Q: An arginine projects from a helix at this target's binding site, among aromatic side chains and a glycine-rich loop. The target is a recombinase family protein from Kribbella: MTTEWTGAAVSGSSDAVRALLQAEGRPSAWTLGYVDATKMRRAELDAHLARIREYAERHQLSLIATYVDEPDGGGGGFQALRNRIETAAPSPVLVTTLAHLDPAAIDLEGRTTAETRRQYLQRQGTDVTEVFP

The starting design is a 92-residue minibinder: NDEEKKILKMMIIILEMIINELDARIGYLYRYKNRMKRKKKKAKYRGNASEEAEKALEEEEEEAKEEIKFLQKIIKILQKLISELMDELDEL

Structure prediction before any mutation:
């Protein structure tokens, strides 16, 4: 039930995709969002999600999904992001600040790795953008 | 023509919405799997779980892992279909 935070409804991805498909030529790269909410209350999480959405709208980025790590979720949001990146072409990732990517990466088996989440994304060739408060 | 382009774009949109729903389910399954693993470790540490309870938690974890793998395969098929539709759109 609580894992809906990673869904398209949070990102508004269908509206963004439609805007992209109205443009001439090939659509631009899909954009993803990520939030480490393990130490956040709900109102703070909502504010971070809104900032990512606002940045994407302002820069005309097609935000297709935002992945969220909740308390007690064991890194499931990052695992979902990792799964998306490894099954498709790399997409840029928006975070509010880079601090969200400071924790150790978690592999798909749930094991903590030596690299940080930022280092994982760099290794995948994934562009990361800070949207700043 | 323009109608064919609209149809291809709508098919791509629908597939992306389906992928996003499957991604949401995968995110839930990773969280669920991690919770079952944590419950199993807690039960072993306290020594208050029956052998049957531990086996049930392990089965839930394995079922989640298998569903994740299945959904990953479906997403890869859908991504490939989107790529083909994008190629067709470029040719129009």
């Amino acid at each position: 039930m609580t894992t809906e935070w990673t869904g398209a409804a949070v990102s508004g991805s269908s509206d963004a995709v439609r805007a992209l498909l109205q443009a001439e030529g090939r659509p631009s790269a899909w954009t993803l969002g990520y939030v480490d909410a393990t130490k956040m209350r709900r109102a703070e999480l909502d504010a971070h999600l809104a900032r990512i959405r606002e940045y994407a709208e302002r820069h005309q980025l097609s935000l297709i999904a935002t992945y969220v790590d909740e308390p007690d979720g064991g890194g499931g949001g990052f695992q979902a992001l990792r799964n998306r990146i490894e099954t498709a072409a790399p997409s840029p990732v928006l975070v509010t600040t880079l601090a969200h990517l400071d924790p150790a990466a978690i592999d798909l088996e749930g094991r903590t790795t030596a690299e940080t989440r930022r280092q994982y994304l760099q290794r995948q060739g994934t562009d990361v953008t800070e949207v700043f408060p | 023509n323009d109608e064919e382009k609209k149809i291809l774009k709508m098919m791509i949109i629908i597939l992306e919405m389906i992928i996003n729903e499957l991604d949401a389910r995968i995110g839930y399954l990773y969280r669920y799997k991690n919770r079952m693993k944590r419950k199993k470790k807690k039960a072993k540490y306290r020594g208050n779980a029956s052998e049957e309870a531990e086996k049930a938690l392990e089965e839930e974890e394995e079922e989640a892992k298998e569903e994740i793998k299945f959904l990953q395969k479906i997403i890869k098929i859908l991504q490939k279909l989107i790529s083909e539709l994008m190629d067709e759109l470029d040719e129009l």

How do they meet?

A: Structures and outcomes here are all computed, with nothing measured in a lab. The binder's first helix runs past that arginine, target R84, reaching from target L21 to the loop at G73 and G74. Its second helix meets target N83, A88 and R26. Every substitution is in the binder, and each mutant is built on and compared with the current lead, initially the starting design.

Q: Is any binding benefit predicted from I13F/R38F/K76I?

A: None. It's a large predicted liability. Binder I13 originally rests against target V17 and L21, while R38 and K76 only graze target D72 and T87. The mutant has no reliable placement on the target, and the blame can't be assigned to any one substitution.

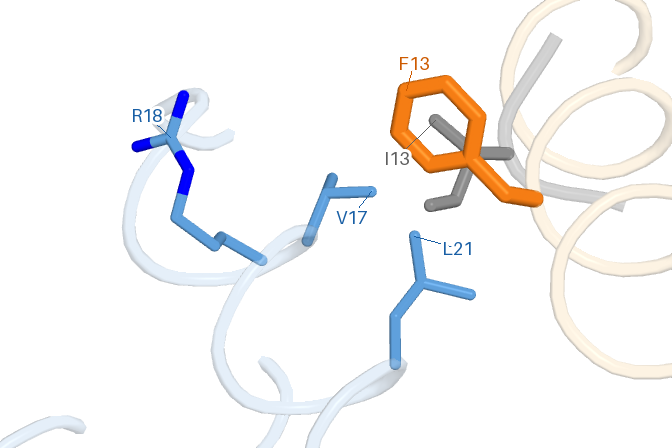
I13F near target V17, R18 and L21, with the old side chain gray, the new one orange and target residues blue. Here and below, any dashes link polar atoms that lie close in one sampled model; some don't hold up in repeat predictions, and the text doesn't count them.

Q: Is M17L favourable or unfavourable for binding?

A: Favourable, as modelled, and it becomes the current lead. The first-helix methionine lies against target S14, whereas leucine makes no consistent target contact. The contacts don't explain the gain, though a less flexible side chain may help.

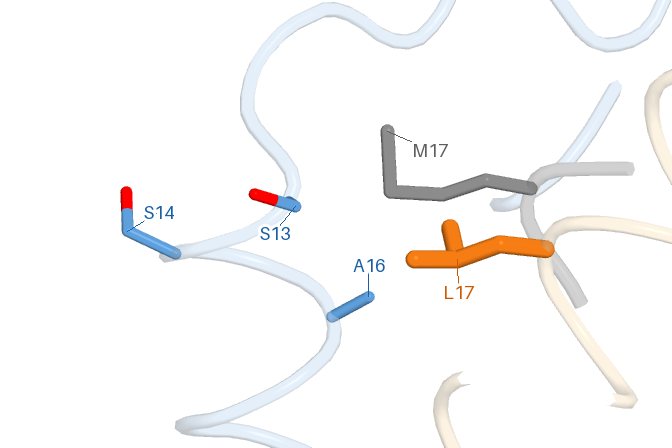
M17L beside target S13, S14 and A16.

Q: Does Q79I leave binding unchanged?

A: No, predicted binding goes down. Both side chains meet target A88 from the second helix, and new contacts elsewhere, with target L20 and W5, don't compensate. Glutamine's polar tip may suit this loop edge better than a branched hydrocarbon.

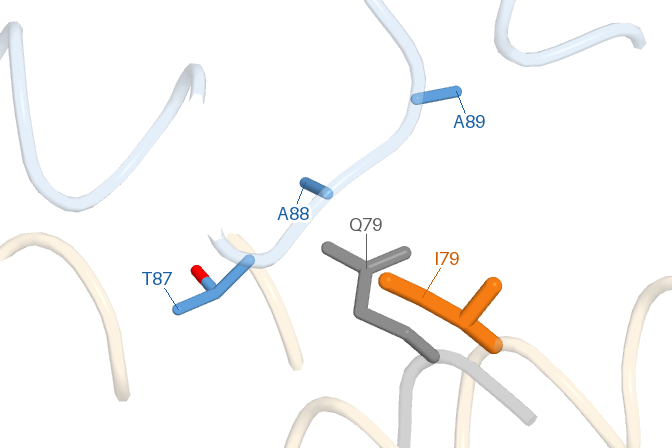
Q79I beside target T87, A88 and A89.

Q: Is I12Y an upgrade or a downgrade?

A: Neither; a sideways move in the predictions, so I12 stays. Isoleucine has no regular partner here, while tyrosine reaches target L20 and P27. Extra contact alone needn't improve a design.

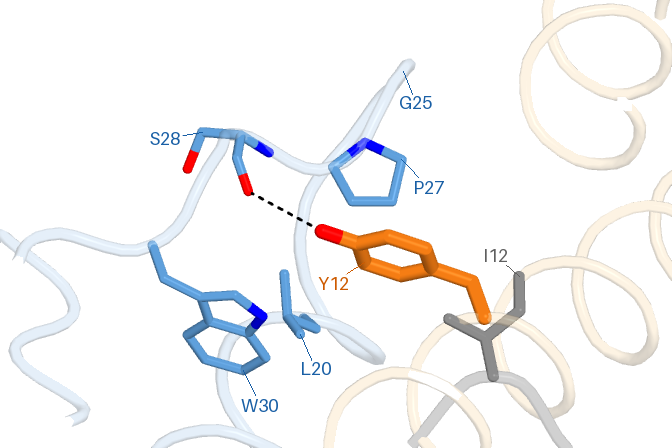
I12Y near target L20, P27 and W30.

Q: Does N20Y strengthen the binder's hold?

A: No, predicted binding gets far weaker. Binder N20, midway along the first helix, hydrogen bonds to target R84. With tyrosine, no convincing complex emerges, suggesting that a bulky ring can't replace the small amide.

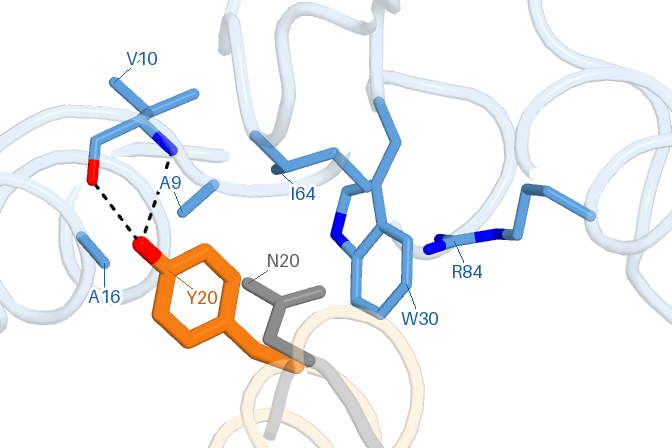
N20Y near target W30, I64 and R84.

Q: After I13E, how well does the binder bind?

A: Probably far less well. In the current lead, I13 nestles against target L20; glutamate only brushes L20 and L21. A charged group is likely a poor match for these greasy leucines.

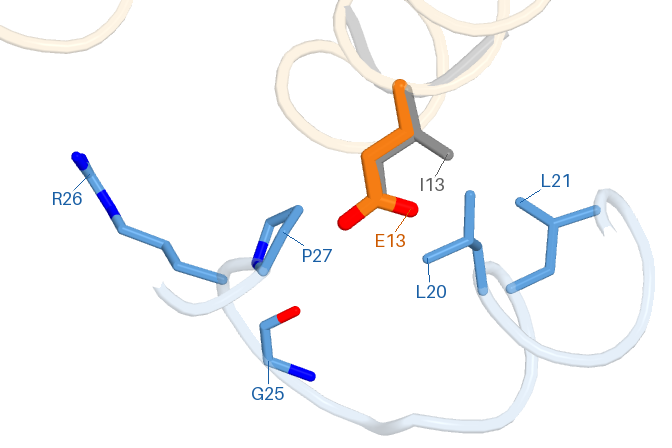
I13E near target L20 and L21, with the old binder overlaid on the new pose.

Q: Any predicted benefit from E16F?

A: None; it's a liability. Binder E16 lies against target W30. Phenylalanine keeps that contact and adds target A16 and I64, so the contact pattern doesn't account for the loss. The rigid ring may be awkward to accommodate.

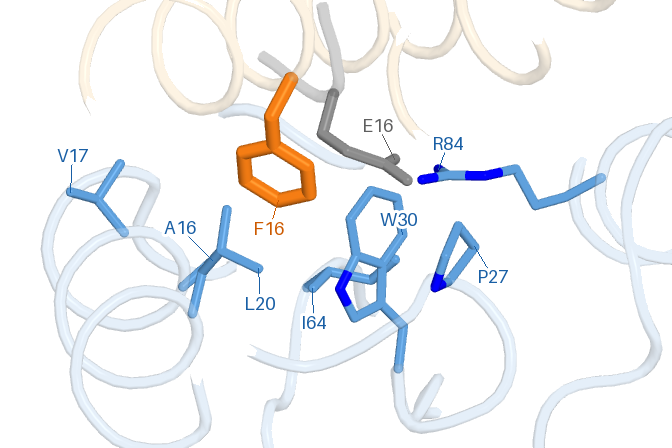
E16F near target A16, W30 and I64.

Q: Is I12A/L17G favourable or unfavourable?

A: Strongly unfavourable, by prediction. Neither original residue touches the target consistently, yet the mutant finds no dependable binding position. Removing hydrophobic bulk and introducing glycine could undermine the first helix, but the two effects can't be separated.

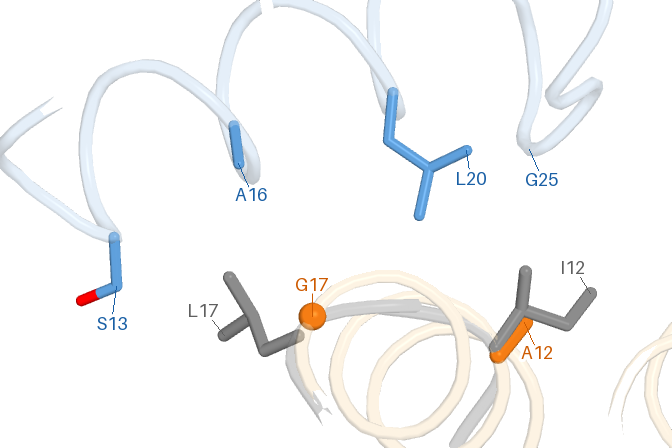
I12A/L17G near target S13, A16 and L20, with the mutant overlaid on the earlier design's pose.

Q: Does I13G/N20R leave binding unchanged?

A: No, predicted binding falls steeply, and the placement becomes uncertain. The mutant gives up the isoleucine against target L20 and the asparagine bonded to target R84. Arginine could also repel R84, though either substitution might be enough to cause the drop.

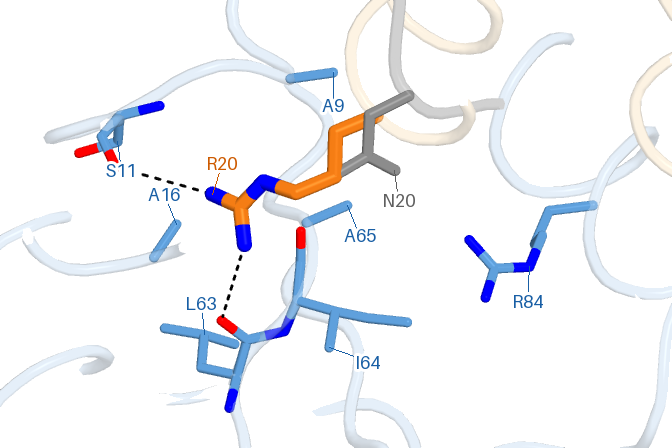
N20R near target I64, A65 and R84.

Q: Is I13S an upgrade or a downgrade?

A: A large predicted downgrade. Serine loses isoleucine's contact with target L20, the binder shifts, and its D90 salt bridge to target R26 disappears. Together with I13E, this suggests that position 13 needs a hydrophobic side chain of some size.

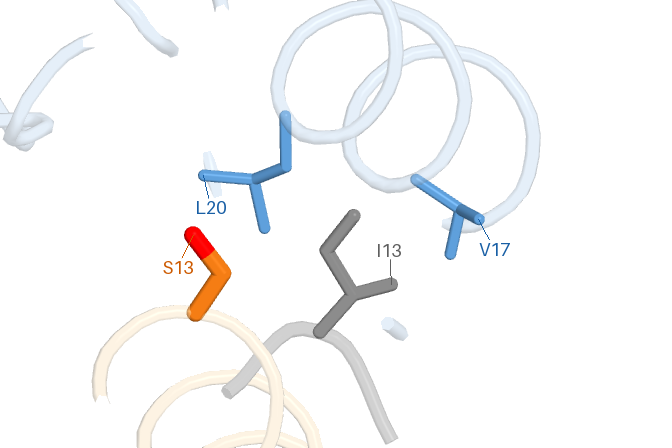
I13S beside target V17 and L20.

Q: Does Y30F/M86Q strengthen the hold?

A: Yes, it strengthens predicted binding, and both substitutions enter the current lead. Binder Y30 touches target Q79, N83 and L108; phenylalanine keeps Q79 and L108 and trades N83 for G76 and A80. On the second helix, M86 leans on target R26, whereas glutamine just skims P27. The D90 salt bridge and binder I26's contact with target N83 are lost. A ring without the hydroxyl may sit better on the target helix, but neither substitution is tested alone.

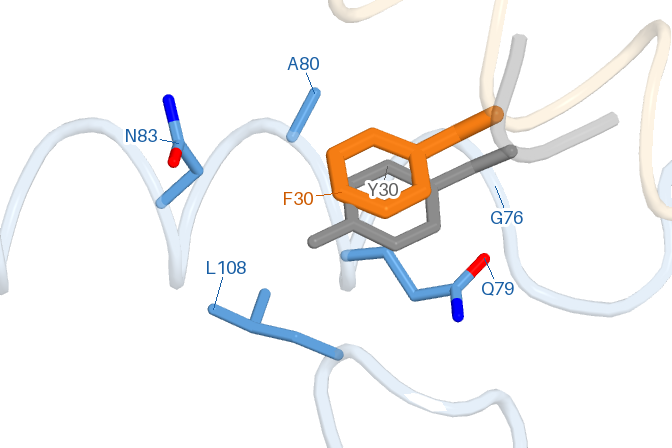
Y30F near target G76, Q79, A80, N83 and L108.

Q: After L22N, how well does it bind?

A: Probably about as well as before, so L22 stays. Neither side chain engages the target steadily, which may explain the tolerance. A salt bridge appears between binder K9 and target E24, without evident benefit.

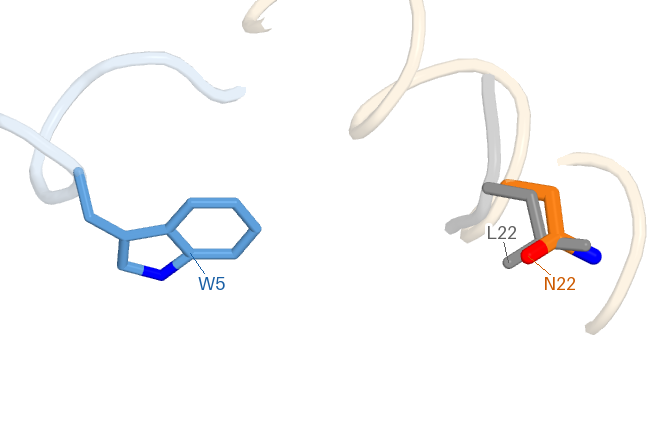
L22N near target W5.

Q: Is any benefit expected from D23E?

A: None. It's a severe predicted liability. Binder D23 fits against target Y67 and R84, hydrogen bonding to the tyrosine and pairing with the arginine's charge. Glutamate keeps both polar links but leans on target A65 instead. The binder shifts, and its R38 leaves target D72. The extra methylene apparently preserves those bonds at the expense of the overall fit.

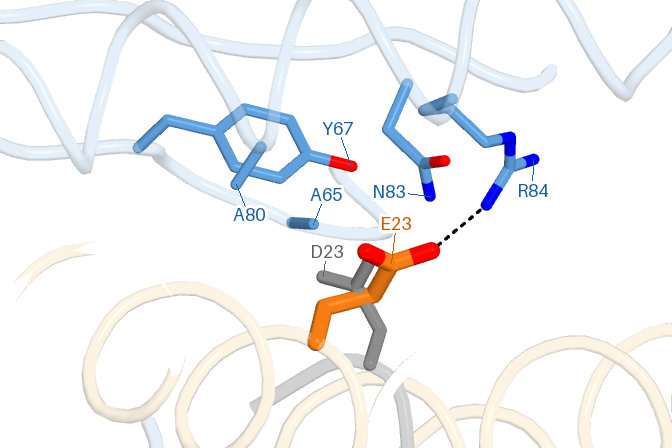
D23E near target A65, Y67 and R84.

Q: Is G27H favourable or unfavourable?

A: Favourable in the predictions, giving a new current lead. Glycine scarcely reaches target A80. Histidine settles against target Y67 and A80 and hydrogen bonds to the V68 backbone, while binder R31 gains a salt bridge to target E70. The ring plausibly fills a gap between the target's strand and helix, and replacing glycine may steady the binder's own helix.

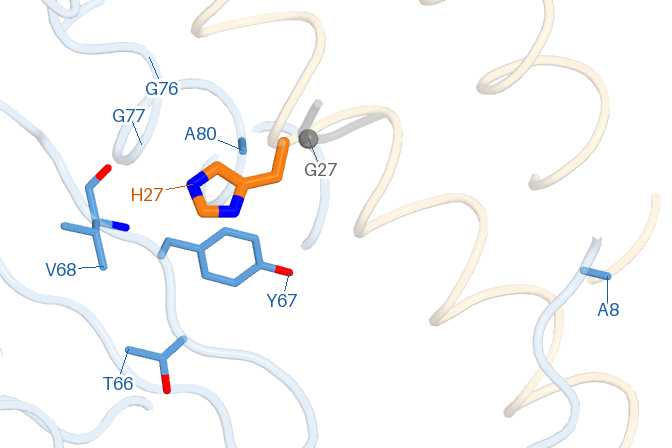
G27H near target Y67, V68 and A80.

Q: Does E16G leave binding unchanged?

A: Yes, essentially unchanged as computed, and E16 is retained. Glutamate's contact with target W30 dwindles to a light touch on W30 and L20. Binder H27 loses its backbone hydrogen bond, while I26 and K76 pick up target N83 and T87. Position 16 seems to tolerate losing its side chain better than gaining a ring.

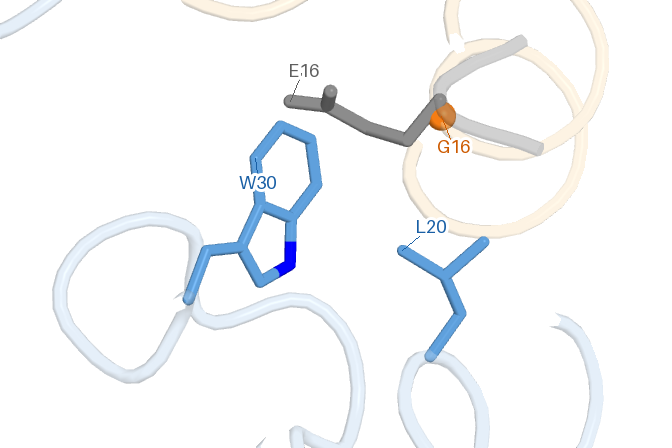
E16G beside target L20 and W30.

Q: Is I19L/R31N/I75M an upgrade or a downgrade?

A: A predicted upgrade, and all three join the current lead. Binder I19 has no regular partner, while leucine grazes target R84 and A88. N31 stays against target G76 but gives up arginine's salt bridge to E70. On the second helix, M75 rests on target T87, which isoleucine hardly reaches. Elsewhere, binder I13 gains target E24 and F30 loses target N83. Methionine's reach may help, but the credit belongs to the set.

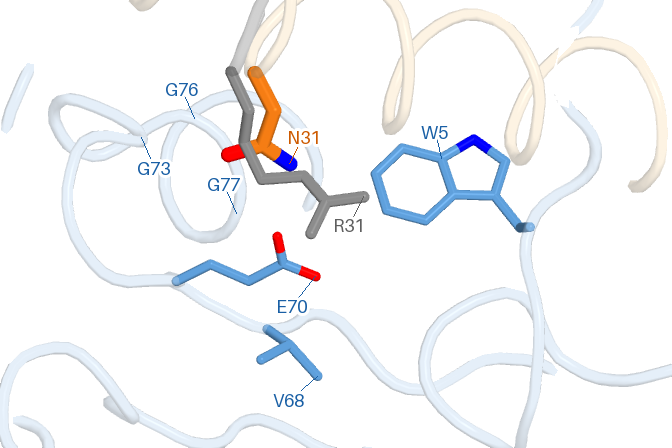
R31N near target E70, G73 and G76.

Q: In this new background, does E16G strengthen the hold?

A: No, predicted binding stays roughly where it was, and E16 remains. Its contacts with target L20 and W30 again fade, and binder K9 loses its salt bridge. Binder I12 and L19 now reach target P27 and W30, perhaps compensating.

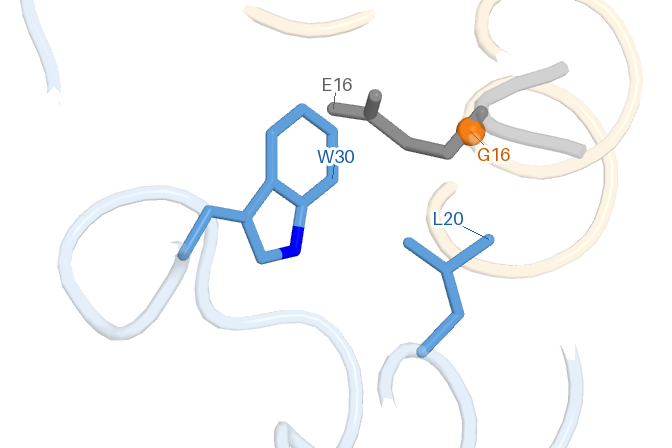
E16G in the updated lead, beside target L20 and W30.

Q: After E21S/F30T, how well does it bind?

A: Probably less well. Serine drops binder E21's hydrogen bond to target S13. Threonine keeps the ring's contacts with target G76 and Q79 but misses A80. Binder H27, N31 and N34 also lose interactions with target V68, G76 and G73, and gains at target N83 and T87 don't make up for it. The ring may brace this stretch, though E21S could share the blame.

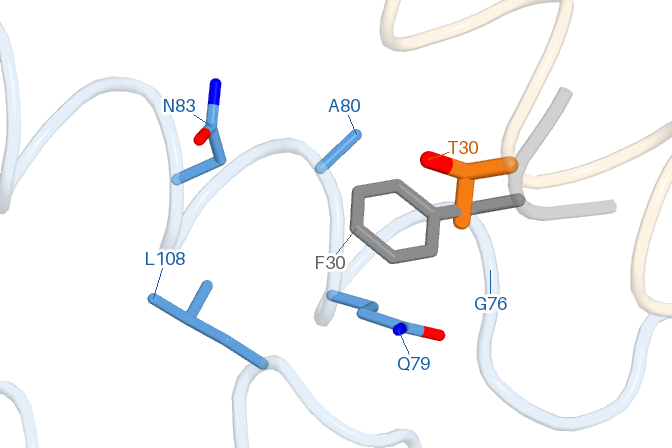
F30T near target G76, Q79 and A80.

Q: Any predicted benefit from K9R/A24N?

A: No benefit, no harm, so neither is kept. Binder K9 forms a salt bridge with target E24, which arginine only brushes. Position 24 hardly touches target V10 as either residue. That bridge seems dispensable.

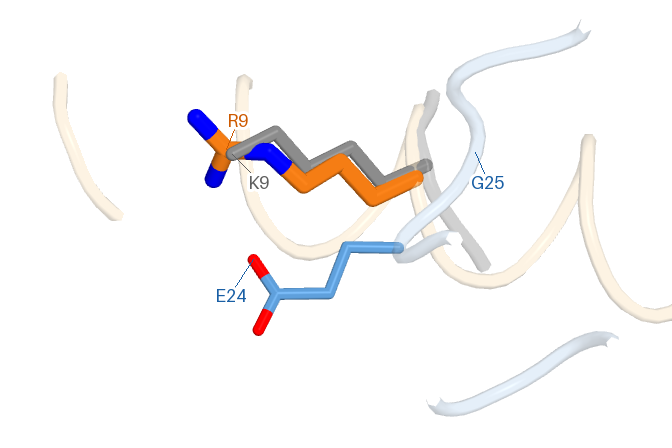
K9R beside target E24 and G25.

Q: Which design comes out best overall?

A: The one carrying M17L, I19L, G27H, Y30F, R31N, I75M and M86Q. It is predicted to bind far better than the start, with a confidently modelled interface: NDEEKKILKMMIIILELILNELDARIHYLFNYKNRMKRKKKKAKYRGNASEEAEKALEEEEEEAKEEIKFLQKIMKILQKLISELQDELDEL

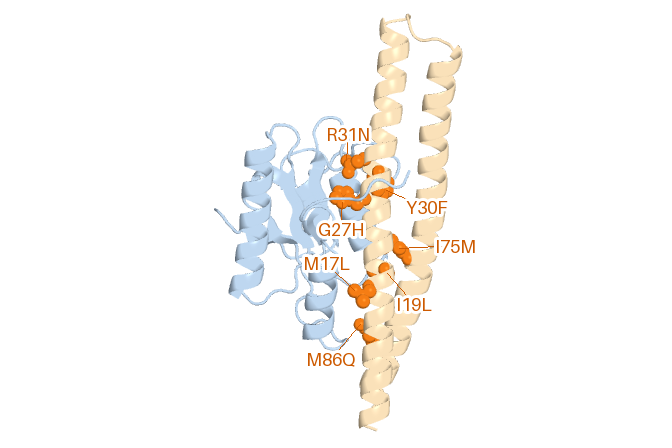
The final complex, with the target pale blue, the binder pale orange and side chains that differ from the start as orange spheres.

Q: What does this target want from a binder?

A: The predictions favor a compact polar centre flanked by hydrophobic contacts. Binder N20 hydrogen bonds to target R84 and the I64 backbone, while the short acid D23 engages target R84 and Y67. On one side, I13 and L17 cover the target's V17, L20 and L21 patch in the final model. On the other, H27 lies against target Y67 and A80, and F30 against G76, Q79 and A80.

The second helix adds M75 on target T87 and Q79 at target A88 and A89, where glutamine is favored over isoleucine. Support for F30 and M75 comes only from combined substitutions. Binder N34 also hydrogen bonds to the target's glycine loop, though it is never varied.

The predictions argue against a charged or small polar residue at binder position 13, a bulky ring at 16 or 20, and even one extra methylene at 23. Outlying salt bridges appear negotiable, and added contacts help less reliably than preserving the fit around target R84.